Engineer: Which surface of the target does the binder cover?

Analyst: A patch on dihydroneopterin aldolase from Haemophilus influenzae, an enzyme of folate synthesis. It spans two loops and nearby parts of strands and helices, mixing hydrophobic side chains with charged ones. All structures here are predicted, and each effect on binding is computed from them, not measured.

Engineer: The target sequence is: MDRVFIEELTVFAQIGVYDWEQQIKQKLVFDLEMAWDCKQAAETDDVVYCLNYAEVSQAIIDYVESKPFLLIERVAYEVADLLESRYQLQGLKIKLSKPKAVAQARNVGVLIVRGCLK

The starting design, a 74-residue minibinder, is: GNGEYPLLTDEMLEQMEEVVREFAELGDYDKAQNRVFEIYYDNLDEDAYTNEEYYAAIYQAYLFGKYRYEELRQ

In silico complex, binder last:
Amino acid sequence: MDRVFIEELTVFAQIGVYDWEQQIKQKLVFDLEMAWDCKQAAETDDVVYCLNYAEVSQAIIDYVESKPFLLIERVAYEVADLLESRYQLQGLKIKLSKPKAVAQARNVGVLIVRGCLK
Amino acid sequence: GNGEYPLLTDEMLEQMEEVVREFAELGDYDKAQNRVFEIYYDNLDEDAYTNEEYYAAIYQAYLFGKYRYEELRQ
């Protein structure tokens, strides 16, 4: 199945269970794959048939940066719900990373898989 | 860096001082802090820090913005 993807989309979020974390902005990184049949856009060369990755990117940034969160699991699930609802996606895969969150680990994060991309 | 904020470069501190002064004059704490974090991330060489230093440096940026703002608003 065709996919539209976005790699290393960076947002700066108020995120974490500790009070000091709520005082700073932390880097979160999204990697997305969204099930999207590209055939009609390719055949017509008409943007109206595209999944608009610029709009998707901005929607994620606006949503995540608009409010505080405690858990990256919550962020990932709410972004998945937002994208599925707004763009009527049949499937998506979201990897959400919190780089340097654990001093001994190179990276930590969650991978959420929805719908036909399971 | 200096003795209070050793993990922040002198270039970061100079730019951060400028924005904190600007937004302290306007009375906008949230904007001052957002600009401090923006300067930190724009000037960050992630490879120069251990993971522990990375978070300590972010927290030093927070403290700089908070205390410098408070000093300027006295």

The first step changes binder Asn51 to Phe. What happens?

Analyst: Asn51 sits in helix 3, and its contacts are unknown because the starting design cannot be placed reliably on the target. The modelled interaction gets stronger, and this becomes the parent, the design that new substitutions are made on. Phe51 rests against target Val102 and Ala103, so the ring probably offers that hydrophobic loop a better partner than a small amide does.

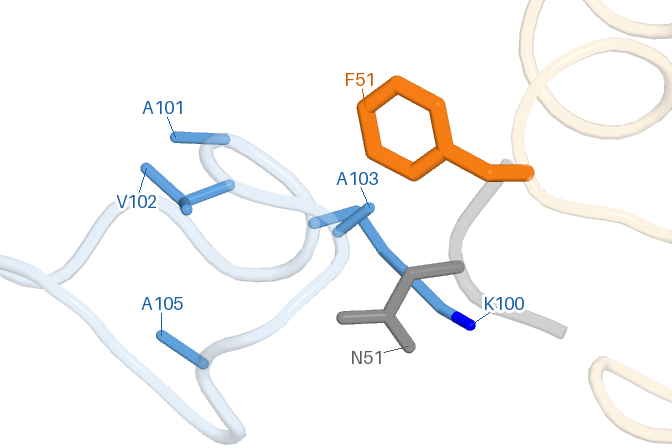
Binder Asn51 to Phe near target Lys100, Val102 and Ala103, with the old side chain gray, the new one orange and target residues blue. In every panel, a dashed line is a polar contact in that particular model; the text counts only contacts that most of the models share.

Engineer: What about Asn34 to Gln, Glu38 to Arg and Tyr59 to Trp together?

Analyst: In binder helix 2, Asn34 grazes target Lys25 and Glu38 has no lasting contact. In helix 3, Tyr59 lies against target Ile24. The modelled interaction strengthens slightly, and all three are kept. Gln34 hydrogen-bonds to target Glu65, while Arg38 forms a salt bridge with it and leans on target Phe12. Trp59 covers target Gln23 and Ile24. A positive charge near Glu65 plausibly helps, but no single substitution can take the credit.

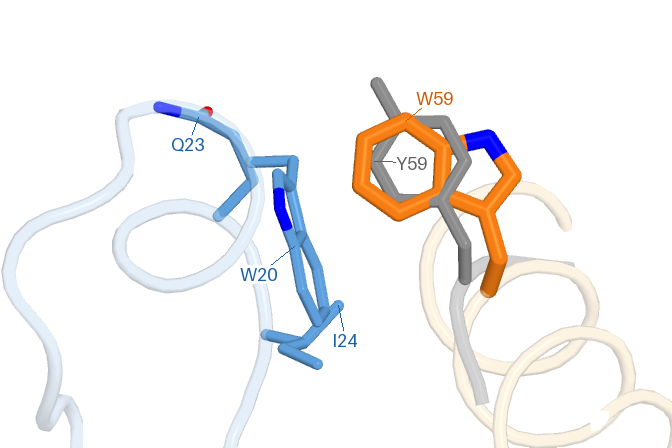
Binder Tyr59 to Trp beside target Trp20, Gln23 and Ile24.

Engineer: Next come Arg21 to Glu, Trp59 to Tyr and Gly65 to Ala in the binder. How do they fare?

Analyst: Arg21 in helix 1 and Gly65 in helix 3 have no regular target partner, while Trp59 covers target Gln23 and Ile24. The modelled interaction is about unchanged, so the parent stays. Tyr59 only brushes those two residues, and the other new side chains engage nothing. Binder Gln34 gains packing with target Glu65, but the Arg38 salt bridge is among several contacts lost. The contacts don't explain the even result.

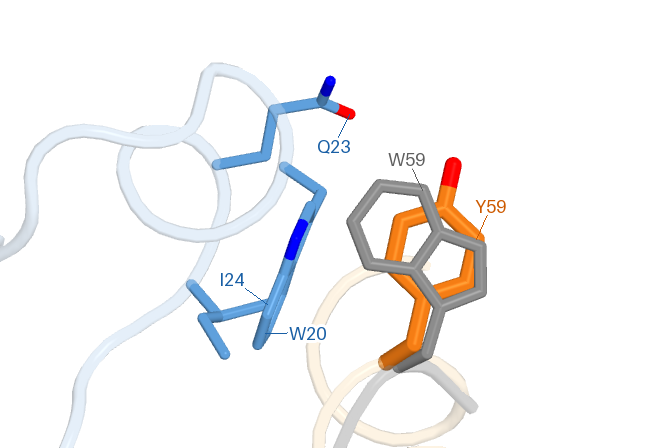
Binder Trp59 to Tyr beside target Trp20, Gln23 and Ile24.

Engineer: And binder Tyr62 to Thr?

Analyst: Tyr62, in helix 3, lies across target Gln23 and Ile24 and hydrogen-bonds to Gln23. The modelled interaction gets weaker, and Tyr62 stays. Threonine hardly reaches either residue, which suggests it is too short. Helix 2 contacts shift too: binder Arg38 loses its salt bridge, and binder Tyr41 its hydrogen bond to the backbone of target Lys25.

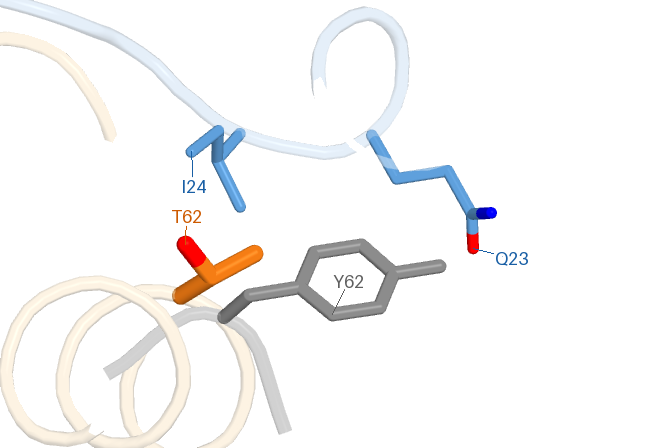
Binder Tyr62 to Thr with target Gln23 and Ile24.

Engineer: What does binder Tyr55 to Glu do?

Analyst: Tyr55, also in helix 3, contacts target Trp20 and Lys100 and hydrogen-bonds to the Lys100 backbone. This step makes the modelled interaction far weaker and is discarded. The binder no longer has a dependable placement. Although glutamate might seem a match for lysine, the site apparently needs a ring against the tryptophan and the lysine's hydrocarbon stem.

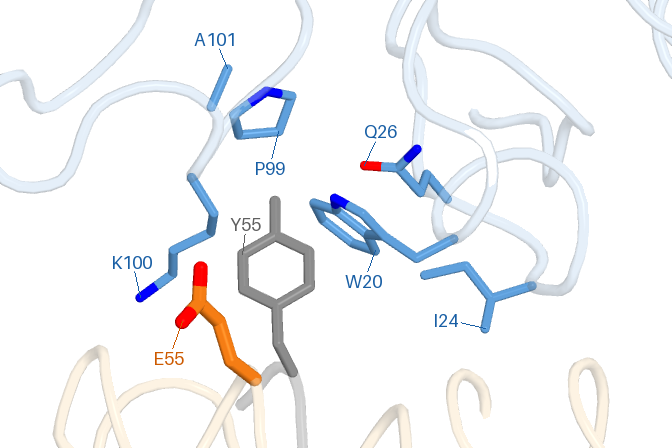
Binder Tyr55 to Glu among target residues including Trp20, Ile24 and Lys100.

Engineer: How about binder Trp59 to Thr?

Analyst: Trp59 is the helix 3 ring over target Gln23 and Ile24. The modelled interaction becomes much weaker, so tryptophan remains. The prediction cannot settle on a binding position, probably because a small polar side chain leaves Ile24 poorly covered.

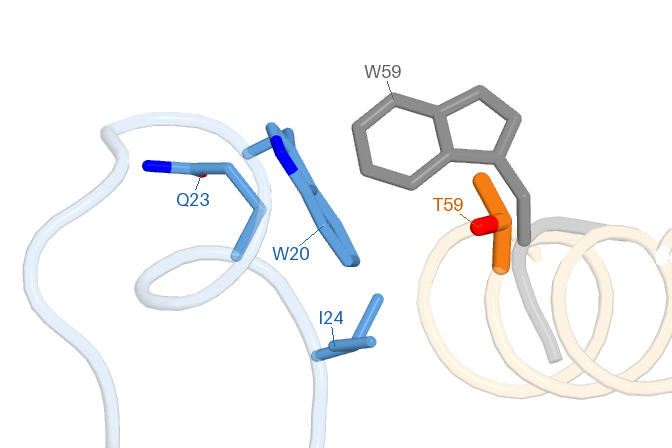
Binder Trp59 to Thr beside target Trp20, Gln23 and Ile24.

Engineer: What follows from binder Phe37 to Tyr?

Analyst: Phe37, in helix 2, presses against target Ile24 and Lys25. The modelled interaction weakens, and the parent is retained. The docking is too uncertain to read new contacts. Tyrosine adds only a hydroxyl, so there may be no room or hydrogen-bond partner for it.

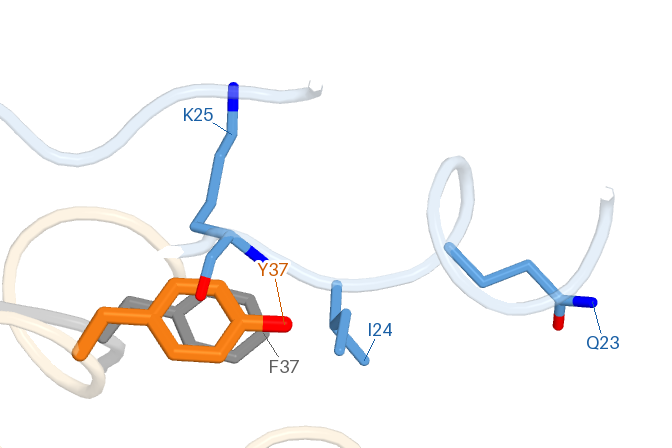
Binder Phe37 to Tyr with target Gln23, Ile24 and Lys25.

Engineer: And binder Glu46 to Trp?

Analyst: Glu46 sits in the loop between helices 2 and 3, forming a salt bridge with target Lys27. The result is a weaker modelled interaction, and the substitution is dropped. Where the binder sits becomes unclear. A bulky neutral ring cannot keep the charge pair, which is a likely cause.

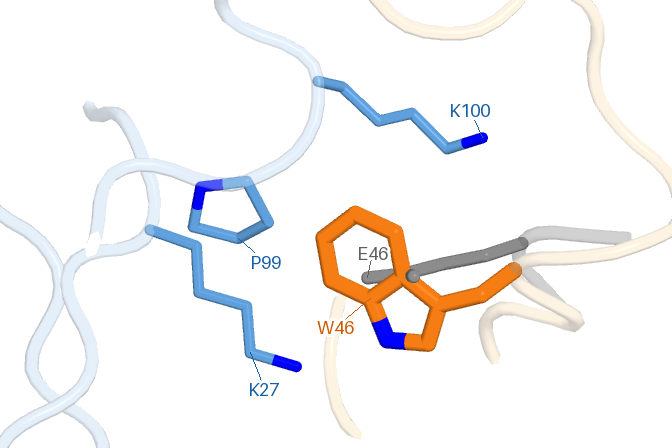
Binder Glu46 to Trp near target Lys27, Pro99 and Lys100.

Engineer: What happens with binder Trp59 to Phe?

Analyst: The parent's tryptophan rests on target Gln23 and Ile24. With phenylalanine the modelled interaction is slightly weaker, so Trp59 stays. Phe59 reaches both residues, and binder Gln34 gains some packing, though the Glu46 salt bridge disappears. Set beside threonine and tyrosine, this suggests that an aromatic ring supplies most of what the position needs.

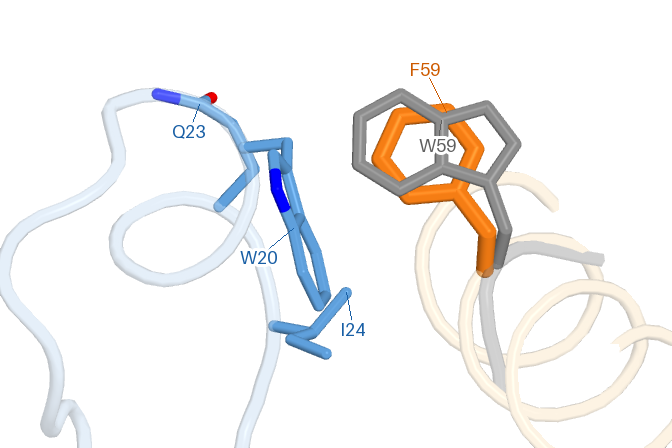
Binder Trp59 to Phe beside target Trp20, Gln23 and Ile24.

Engineer: How does binder Phe51 to His compare with the parent?

Analyst: There, Phe51 touches target Lys100, Val102 and Ala103. The modelled interaction weakens a little, and Phe51 is kept. His51 holds on to Ala103 and hydrogen-bonds to the Lys100 backbone, but leaves Val102. Elsewhere some packing is gained, while binder Glu46 and Tyr62 lose polar contacts. Hydrophobic coverage seems worth somewhat more here than the new hydrogen bond.

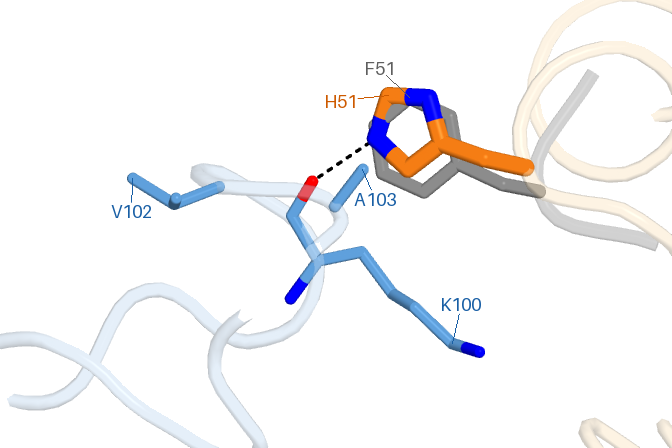
Binder Phe51 to His with target Lys100, Val102 and Ala103.

Engineer: What about binder Tyr54 to Glu?

Analyst: Tyr54, in helix 3, lies along target Lys100. The modelled interaction gets far weaker, and the parent stands. No trustworthy arrangement of the complex emerges. As at position 55, an acid near this lysine appears unable to replace a ring lying against it.

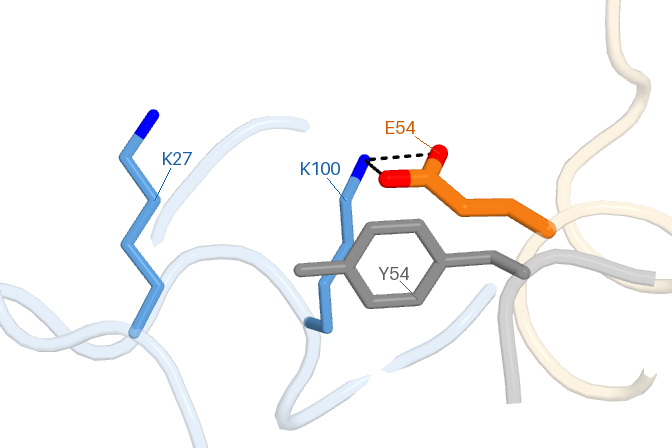
Binder Tyr54 to Glu near target Lys27 and Lys100.

Engineer: And binder Gln33 to Asn?

Analyst: Gln33, in helix 2, makes no consistent contact with the target. A slightly stronger modelled interaction makes this the new parent. The shorter Asn33 just skims target Lys25, too faint a contact to explain the gain with any certainty.

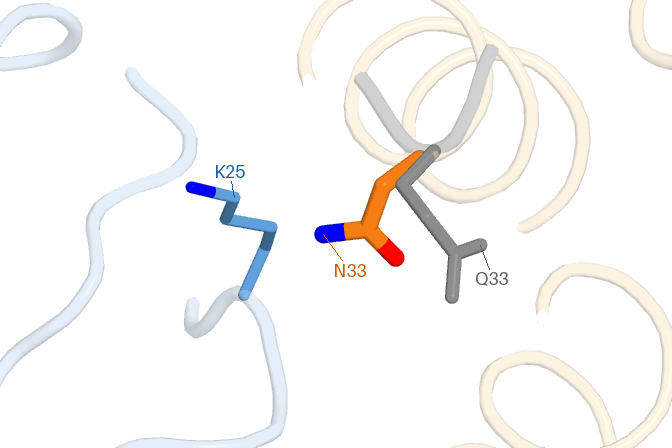
Binder Gln33 to Asn beside target Lys25.

Engineer: What comes of combining Asn33 to Asp, Tyr41 to Trp and Ile58 to Asn?

Analyst: Binder Asn33 skims target Lys25. Tyr41, in helix 2, contacts target Phe12 and Lys27 and hydrogen-bonds to the Lys25 backbone. Ile58, in helix 3, meets target Ile24. Together the substitutions weaken the modelled interaction, and none is kept.

Locally they look attractive. Asp33 forms a salt bridge with Lys25, Trp41 keeps the tyrosine's contacts and adds target Gln26, and Asn58 still meets Ile24 while bonding to the Lys25 backbone. However, binder Gln34 loses its hydrogen bond to target Glu65, and binder Phe51 and Tyr55 stop packing against target Lys100. Those losses, or the cost of burying a polar group at position 58, may outweigh the gains, but the three effects cannot be separated.

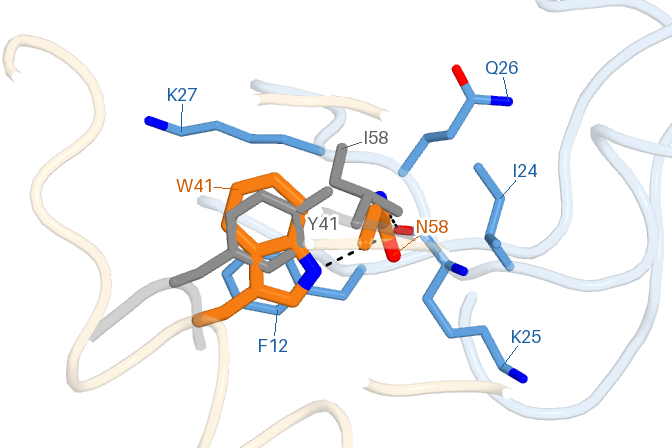
Binder Tyr41 to Trp and Ile58 to Asn with target Phe12, Ile24, Lys25, Gln26 and Lys27.

Engineer: What does binder Tyr40 to Phe do?

Analyst: Tyr40 is in helix 2 and has no persistent target contact. The modelled interaction gets far stronger, and Phe40 joins the parent. It has no persistent contact either, but binder Asn33 now hydrogen-bonds to target Lys25. That alone hardly explains so large a change. Removing the hydroxyl may improve the binder's own packing and so position helix 2 better.

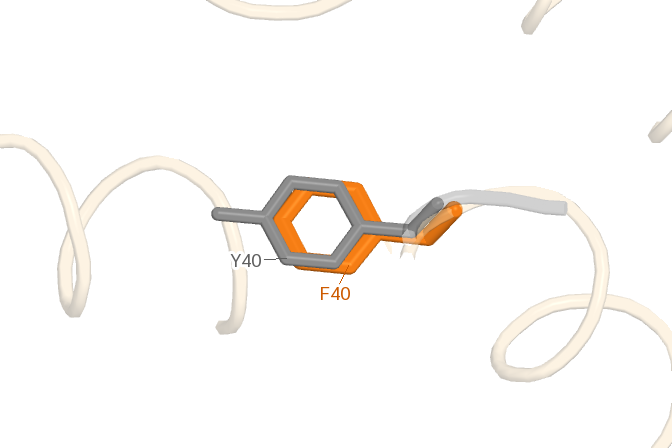
Binder Tyr40 to Phe, with no target residue near enough to be drawn.

Engineer: And Glu17 to Asp, Arg21 to Glu and Glu25 to Ala in the binder?

Analyst: All three are in helix 1, without stable contacts to the target. The modelled interaction strengthens slightly, and they are carried forward. The new residues don't engage the target either, so contacts offer no explanation. An indirect effect of surface charge is possible.

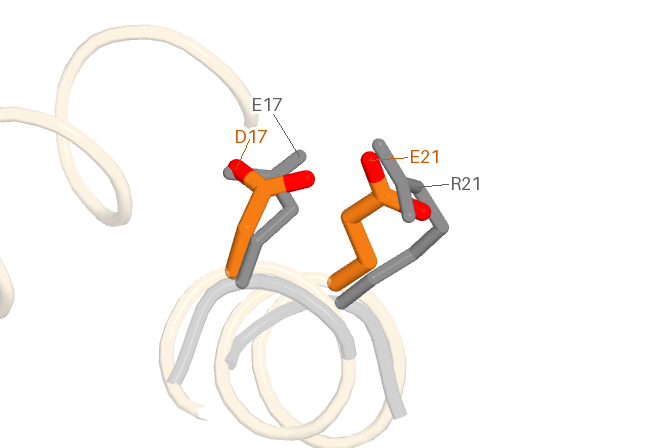
Binder Glu17 to Asp and Arg21 to Glu, with no target residue near enough to be drawn.

Engineer: Which design is best overall?

Analyst: The one from that step. It carries Glu17 to Asp, Arg21 to Glu, Glu25 to Ala, Gln33 to Asn, Asn34 to Gln, Glu38 to Arg, Tyr40 to Phe, Asn51 to Phe and Tyr59 to Trp. Its modelled interaction is far stronger than the starting design's, and its interface is predicted with confidence.

Its sequence is: GNGEYPLLTDEMLEQMDEVVEEFAALGDYDKANQRVFRIFYDNLDEDAYTFEEYYAAIWQAYLFGKYRYEELRQ

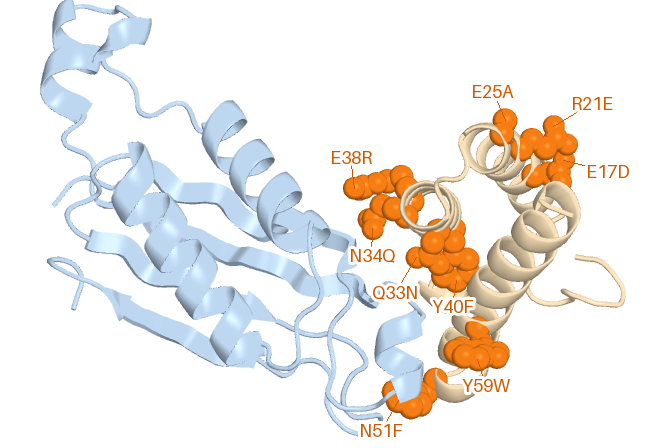
The whole final complex, with the target pale blue, the binder pale orange and side chains that differ from the start as orange spheres.

Engineer: So what does this target want from a binder?

Analyst: The predictions favor an aromatic face on binder helix 3. Phe51 covers target Lys100, Val102 and Ala103. Tyr54 and Tyr55 lie against Lys100, with Tyr55 also bonding to its backbone and touching target Trp20. Binder Ile58, Trp59 and Tyr62 gather around target Ile24, and the two rings also cover Gln23.

On helix 2, they favor Phe37 against target Ile24 and Lys25, and Tyr41 against target Phe12 and the Lys25 backbone. Polar partners complete the interface: binder Asn33 for target Lys25, binder Gln34 and Arg38 for target Glu65, and the binder loop's Glu46 for target Lys27. Phenylalanine is strongly preferred to tyrosine at binder position 40, even without direct contact.

They disfavor glutamate at binder positions 54 and 55, threonine at 59 and 62, an added hydroxyl at 37 and tryptophan at 46. Extra polar contacts bring no predicted gain in binding in the steps where existing packing is lost alongside them.